The starting design is a 63-residue minibinder that lays one strand alongside a strand of its target, a fimbrial biogenesis chaperone from Acinetobacter. Binding effects are inferred from predicted structures of the complex, and nothing is measured.

Target: MAGTRVIFPAEVTDKTIQLTNKGLQPFFVQMWVSDQIENSSNSQKSDFVVNPQFFKMSGNSGQAVRLFYSSNKALPKDRESLYYLNFKQIPALEKDKSDQNKLVLVVTSKFKILYRPKTIVAKVEDLPKNLSYTISSDQVSSFITIDNPTGYYANLTQIFFDLSSKTMEVKDVDMVPPFSSKKFNLGKKINKNTLSNISVTYINDYGAYLKYQIKEKP

Starting binder: MKAKAYFNEDGDLVIKFEDTDKEITVPFDEDNYPGSAPVDNIKVEIEYLPDKGYIVYVHFLLY

Predicted structure:
Amino acid sequence: MAGTRVIFPAEVTDKTIQLTNKGLQPFFVQMWVSDQIENSSNSQKSDFVVNPQFFKMSGNSGQAVRLFYSSNKALPKDRESLYYLNFKQIPALEKDKSDQNKLVLVVTSKFKILYRPKTIVAKVEDLPKNLSYTISSDQVSSFITIDNPTGYYANLTQIFFDLSSKTMEVKDVDMVPPFSSKKFNLGKKINKNTLSNISVTYINDYGAYLKYQIKEKP
Amino acid sequence: MKAKAYFNEDGDLVIKFEDTDKEITVPFDEDNYPGSAPVDNIKVEIEYLPDKGYIVYVHFLLY
Repeated sequence: MAGTRVIFPAEVTDKTIQLTNKGLQPFFVQMWVSDQIENSSNSQKSDFVVNPQFFKMSGNSGQAVRLFYSSNKALPKDRESLYYLNFKQIPALEKDKSDQNKLVLVVTSKFKILYRPKTIVAKVEDLPKNLSYTISSDQVSSFITIDNPTGYYANLTQIFFDLSSKTMEVKDVDMVPPFSSKKFNLGKKINKNTLSNISVTYINDYGAYLKYQIKEKP
Repeated sequence: MKAKAYFNEDGDLVIKFEDTDKEITVPFDEDNYPGSAPVDNIKVEIEYLPDKGYIVYVHFLLY
């Protein structure tokens, strides 16, 4: 599968995804869509289905799967809705080893599905221009709050700031949902006057990492 | 059993058990898996079967 996300236009009913196994190891593959990152959830149902859900992939092979929006639920037309495509790879053939330590690696990869209505007001290319920040503090720490006034998920991976002359990186950065703000702990109390050059790294529709200097909220 | 995972300098998957200071290094061939190794959000669960050994469940949240 190329890239790390699926952009699903709200105007279509399905989308074909091409999967490729570039390695030599064969797998049984299980796929499903979930509406949360979710751990030990009992239900893995969502408004999307993928077909086929279970198949074998040989080494150096490909498989086309179709992702369908199969619900009559009216999703918001002013914003993206987020789902996850799960891709579980179970080793299909393993050579029997002696009774020594056997180790089986079962990997599940979780891709974001962004259900995107064309009626979202701004263009997705303008997302980073609309982001802004504020600085706040309590008695223990300072915080950067990123404001996302757009109907798109702001897929942030890093936040940087200059403290006097040194560039610092914010810990535990996560995406900012549409029409929301998200607060990030700087780990210590910081004098606002020594902060400058707030920038973010985000992922665009094509999986590219881009950096953008954001402005303080007026 | 809970564990944390990261990729070392050689590109191998390192699994660190949260209950102990033990680590296991697992050779990892990225050609068998989609995309590049994630930078974060690696969740690991480990199951030990007395007659079969370890099953390591790895969850990659791709950006």

Binder strand 5 pairs with target residues K102 to K110 through backbone hydrogen bonds, while the binder loop from D31 to P34 meets target K22, F27, Q89 and their neighbours. Each mutant is compared with the template, the best design so far, which changes only when a mutant improves on it.

## Position 60

Q: What does F60S do in the binder's pairing strand?

A: The modelled interaction gets weaker. Serine keeps the backbone bonds to target T108 and K110 but loses phenylalanine's contact with V107. It may be too small to fill the space.

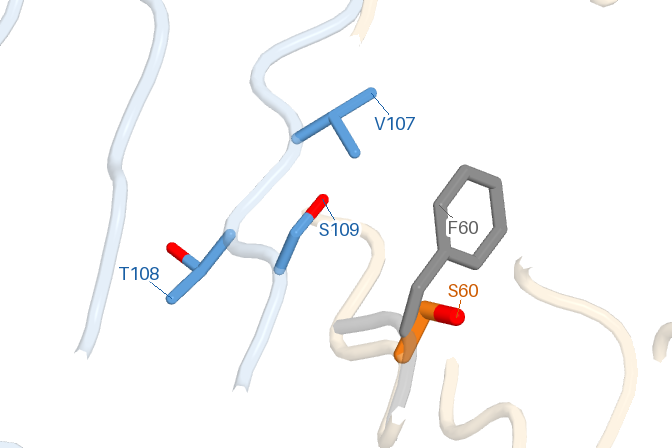
F60S near target V107, T108 and S109, with the old side chain gray, the new one orange and target residues blue. Dashes in these pictures mark polar contacts in a single prediction; only those that persist from model to model count as bonds in the text.

## Position 33

Q: How does Y33W fare in the binder loop?

A: It is predicted to be strongly deleterious. Tyrosine rests against target F27, Q89 and V107, whereas the mutant cannot be placed reliably. The larger ring may fit this patch poorly.

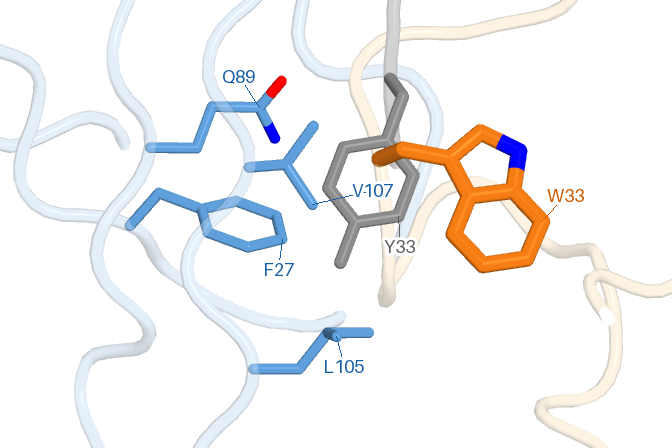
Y33W with target F27, Q89, L105 and V107.

## Positions 60 and 61

Q: What happens with F60H and L61I together?

A: The pair is predicted to be neutral. Histidine loses target V107 and isoleucine loses target Y84, but the strand pairing holds. Binder F28 now reaches V107, which may compensate.

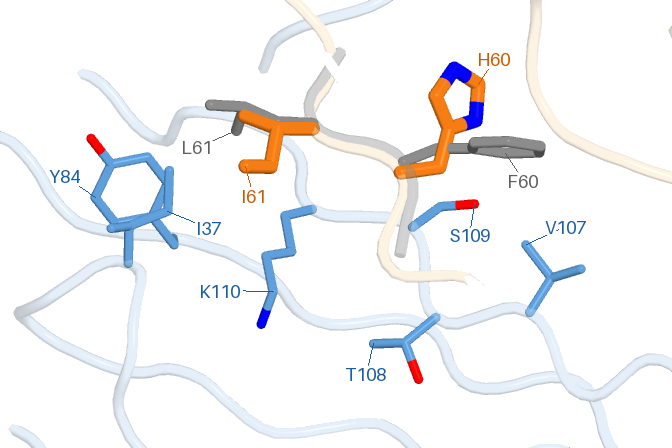
F60H and L61I with target I37, Y84 and V107 to K110.

## Positions 56, 61 and 62

Q: How does strand 5 take V56T, L61Y and L62N?

A: This mutant underperforms badly in silico, with no trustworthy binding geometry. In the template, V56 meets target L103 and L105, L61 meets I37 and Y84, and L62 meets F111. Adding polarity at these greasy contacts plausibly hurts, though no replacement is isolated.

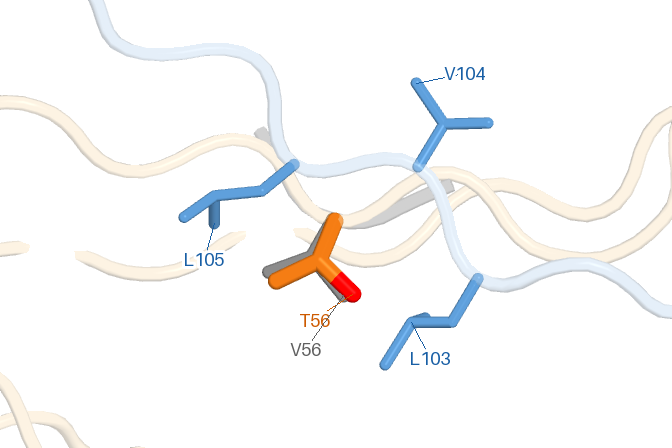
V56T beside target L103, V104 and L105.

## Positions 31, 61 and 63

Q: What comes of D31Q, L61D and Y63Q?

A: The modelled interaction is about unchanged. Q31 lets go of target K22 and G23, and D61 gives up leucine's packing, only grazing K110. Terminal Q63 hydrogen-bonds to target Y209, and binder D40 gains a salt bridge to K112. Polar gains may offset the losses.

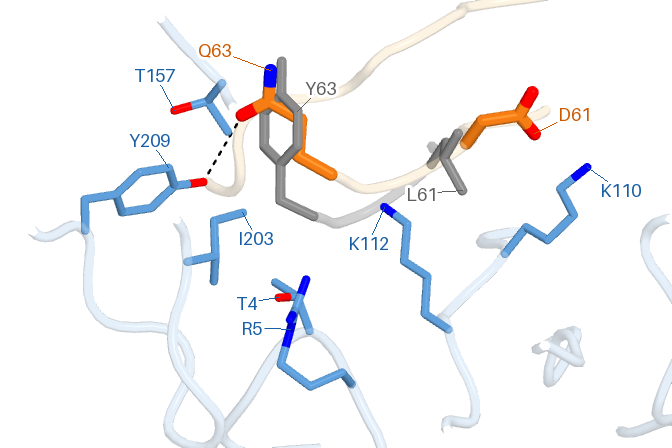
Y63Q and L61D among target T4, R5, K110, K112, T157, I203 and Y209.

## Positions 31 and 33

Q: What if D31M accompanies Y33W?

A: Predicted binding weakens. M31 loses aspartate's hold on target K22 and G23, while W33 keeps Q89 but leaves F27 and V107. This again suggests that tryptophan fits poorly, although the contacts do not explain why the pair suffers less than Y33W alone.

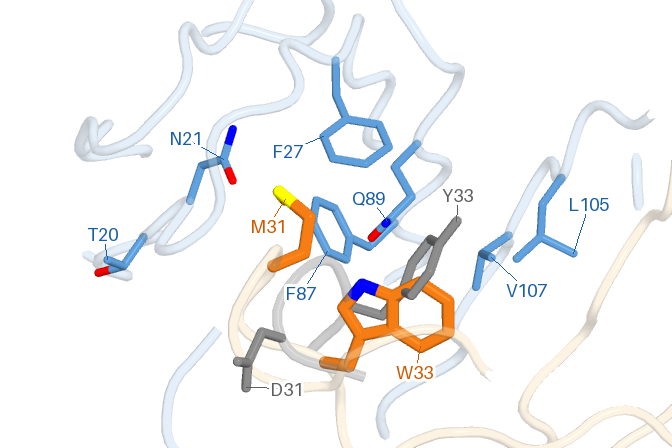
Y33W and D31M near target F27, F87, Q89, L105 and V107.

## Positions 31 and 56

Q: What is the effect of D31W with V56M?

A: The modelled interaction gets much weaker, and the binder's placement becomes uncertain. In the template, D31 lies against target K22, and V56 against L103 and L105. Either larger side chain could crowd its site.

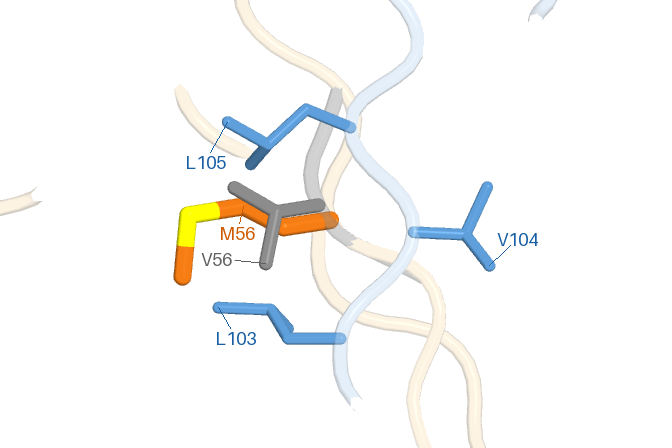
V56M beside target L103, V104 and L105.

## Position 57

Q: How does Y57V affect the pairing strand?

A: A large drop in binding is predicted, and no dependable complex emerges. Tyrosine lies against target V106. Valine generally suits strands, so the loss of the ring's broad surface is a likelier cause.

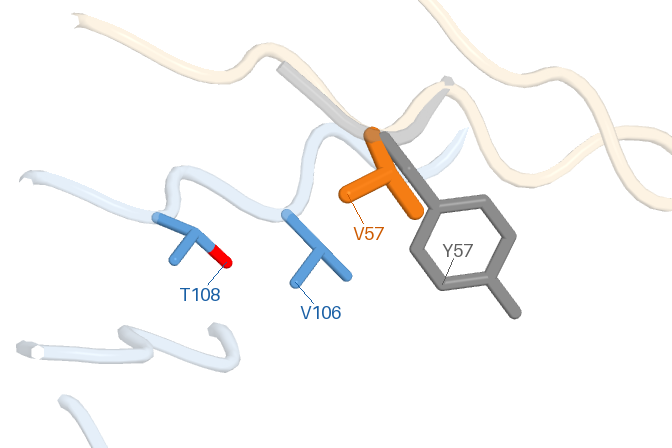
Y57V with target V106 and T108.

## Position 62

Q: What does L62P do at the end of strand 5?

A: The modelled interaction gets stronger, and this mutant becomes the template. Leucine touches target T4 and F111 and forms a backbone bond with K110. Proline gives up that bond and T4 but nestles among I37, Y84, K110, F111 and K112. At the strand's end, broader packing apparently outweighs the lost pairing.

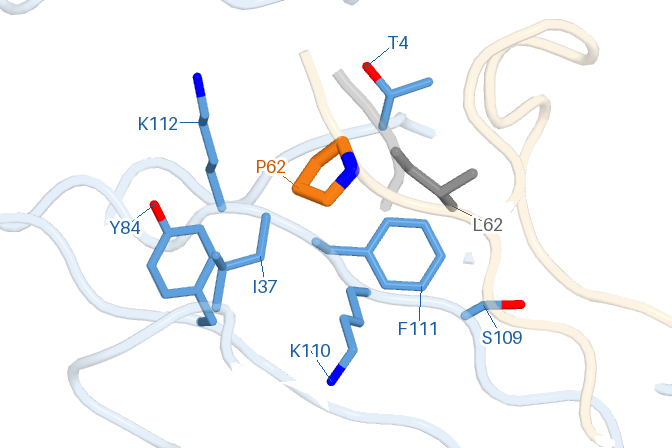
L62P among target T4, I37, Y84 and S109 to K112.

## Positions 31 and 57

Q: How do D31Q and Y57M fare together?

A: They are predicted to be deleterious. Q31 preserves the contacts with target K22 and G23, but M57 only brushes V106. Together with Y57V, this points to a preference for the aromatic ring, although Q31 may contribute.

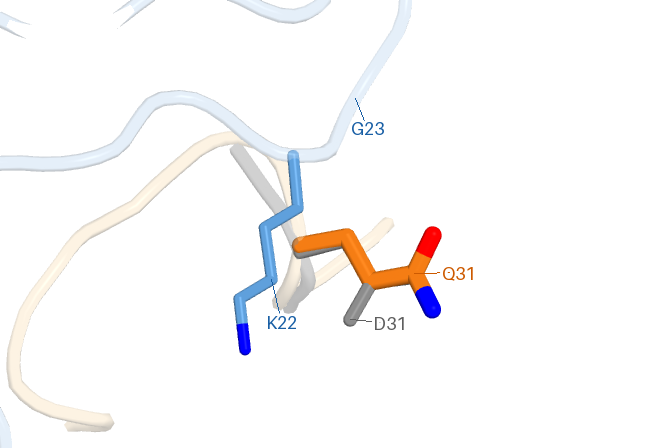
D31Q beside target K22 and G23.

## Positions 32 and 58

Q: What follows from N32D and V58I?

A: The mutant matches the template in silico. Aspartate retains asparagine's hydrogen bonds to the backbone of target L24 and Q25, and isoleucine adds V107 to valine's L105 contact. Binder P34 loses target F111, so these conservative replacements seem to balance out.

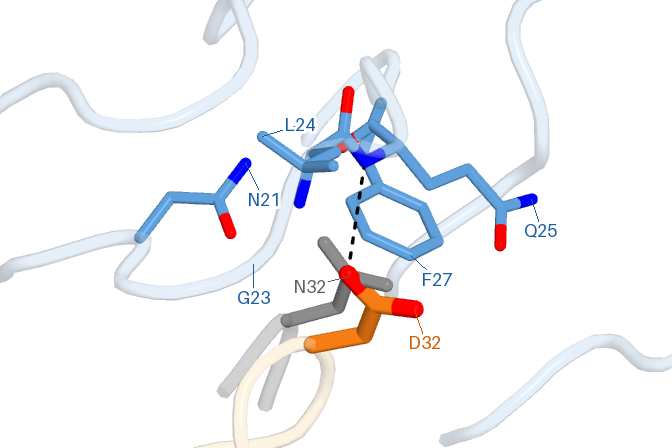
N32D with target N21, G23, L24, Q25 and F27.

## Position 60 again

Q: What does F60L do?

A: It is predicted to be neutral, so the template stays. Leucine keeps both the strand pairing and the contact with target V107, suggesting that a ring is unnecessary here.

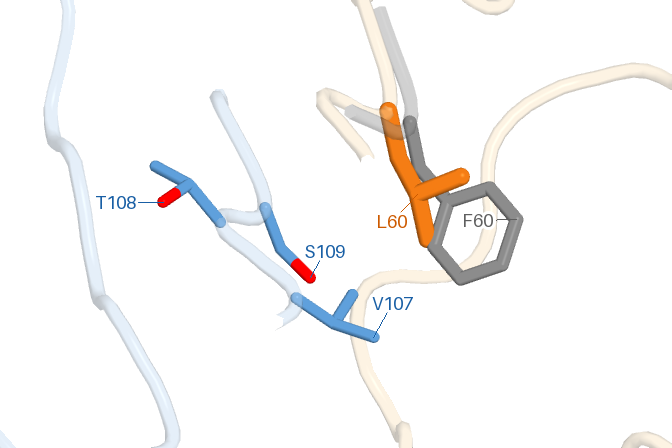
F60L near target V107, T108 and S109.

## Positions 32 and 38

Q: What happens with the loop replacements N32Q and P38N?

A: The pair outperforms the template in silico, and both are carried forward. Q32 keeps target F27 and the Q25 backbone bond but drops the bond to L24. Where proline hardly reaches target Y209, N38 hydrogen-bonds to it and to T4, and touches I203. These additions may explain the gain, but neither replacement is tested alone.

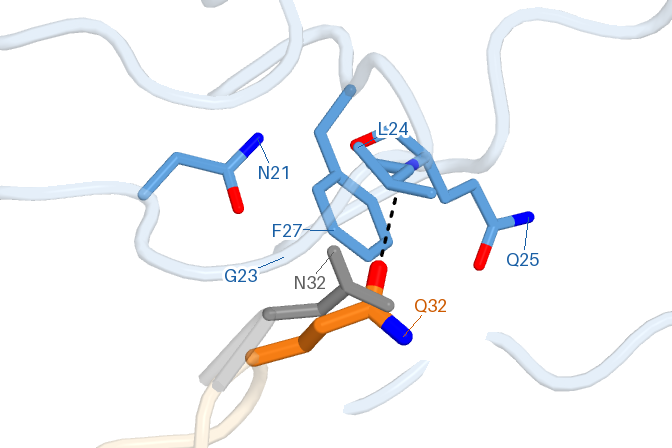
N32Q with target N21, G23, L24, Q25 and F27.

## Positions 35 and 43

Q: How does the binder respond to G35L and K43E?

A: Its modelled interaction gets weaker. Glycine sits near target S109 and F111, whereas leucine grazes K22, and binder N38 loses its bond to target Y209. Added bulk may displace the loop. K43E also puts a negative charge near target E38, so either replacement could be responsible.

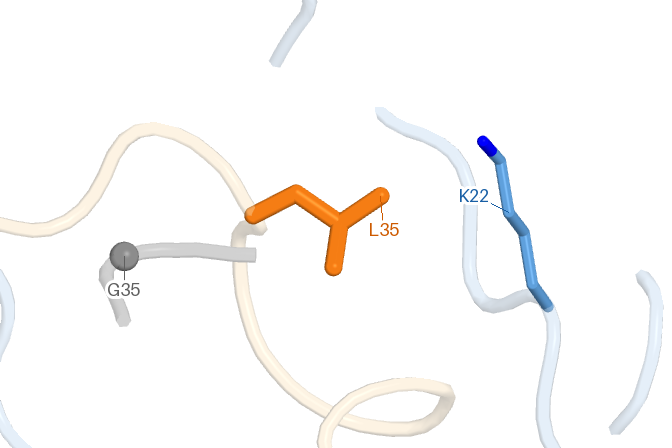
G35L near target K22, with the old binder laid onto the new pose.

## Positions 24, 37 and 60

Q: What comes of I24L, A37E and F60L together?

A: The combination is predicted to be beneficial and becomes the template. Binder L24 loosens its contact with target L103, E37 remains marginal to T4, and L60 keeps V107. Binder V26 and I55 gain target L105 and V106, respectively, while V58 trades L105 for V107. Repacking may help, but F60L alone is neutral on the earlier template, and the cause is unresolved.

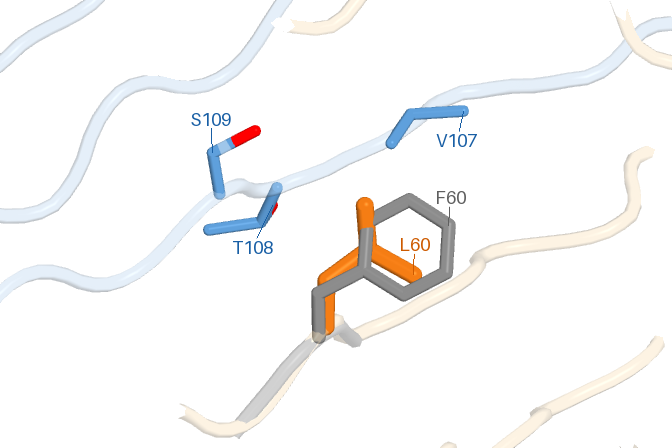
F60L near target V107, T108 and S109.

## Position 33 again

Q: What does Y33H do?

A: It underperforms in silico. Histidine still touches target F27 and V107 and hydrogen-bonds to Q89, but binder Q32 loses its bond to target Q25. Since tryptophan also falls short, tyrosine's size and shape probably suit this patch best of the three.

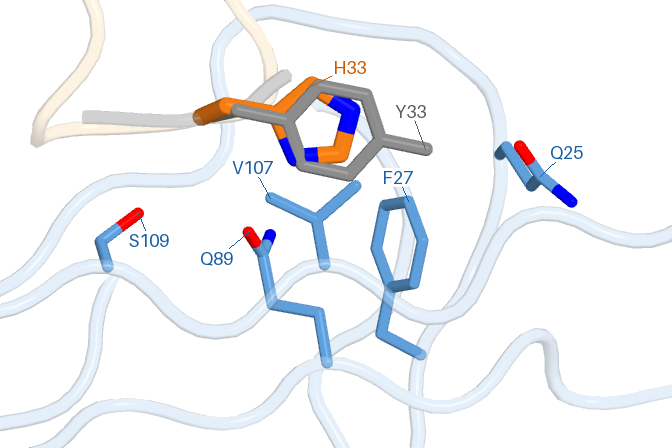
Y33H with target Q25, F27, Q89, V107 and S109.

## The overall best

The best design carries I24L, N32Q, A37E, P38N, F60L and L62P. Its interface is confidently modelled, and it far outperforms the starting design in silico.

Final binder: MKAKAYFNEDGDLVIKFEDTDKELTVPFDEDQYPGSENVDNIKVEIEYLPDKGYIVYVHLLPY

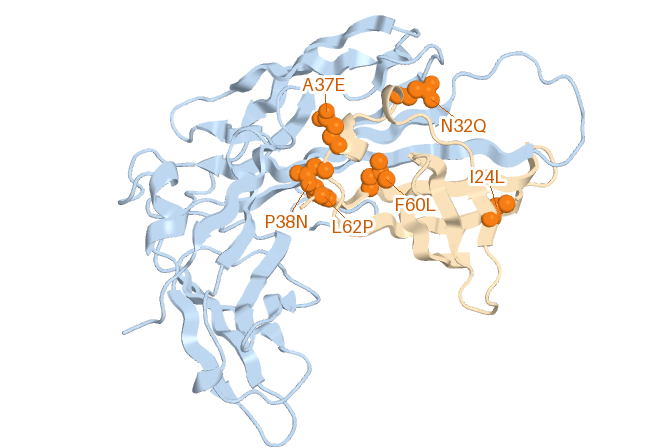
The final complex, with the target pale blue, the binder pale orange and side chains that differ from the start as orange spheres.

## What this target wants

The predictions favor a binder strand paired with target K102 to K110. Along it, they favor compact, nonpolar V56 against target L103 and L105, aromatic Y57 over V106, and leucine or phenylalanine at binder position 60 beside V107. Proline at binder position 62 suits the patch around target I37 and Y84.

In the binder loop, they favor Y33 against target F27, Q89 and V107, and a polar residue at 32 that bonds to the Q25 backbone. N38 reaching target T4 and Y209 looks useful, though it is only tested alongside N32Q.

The predictions argue against tryptophan or histidine at binder position 33, valine at 57 and serine at 60. Less certainly, because the evidence comes from combined replacements, they discourage methionine at 57, threonine or methionine at 56, bulk at 35 and a negative charge at 43.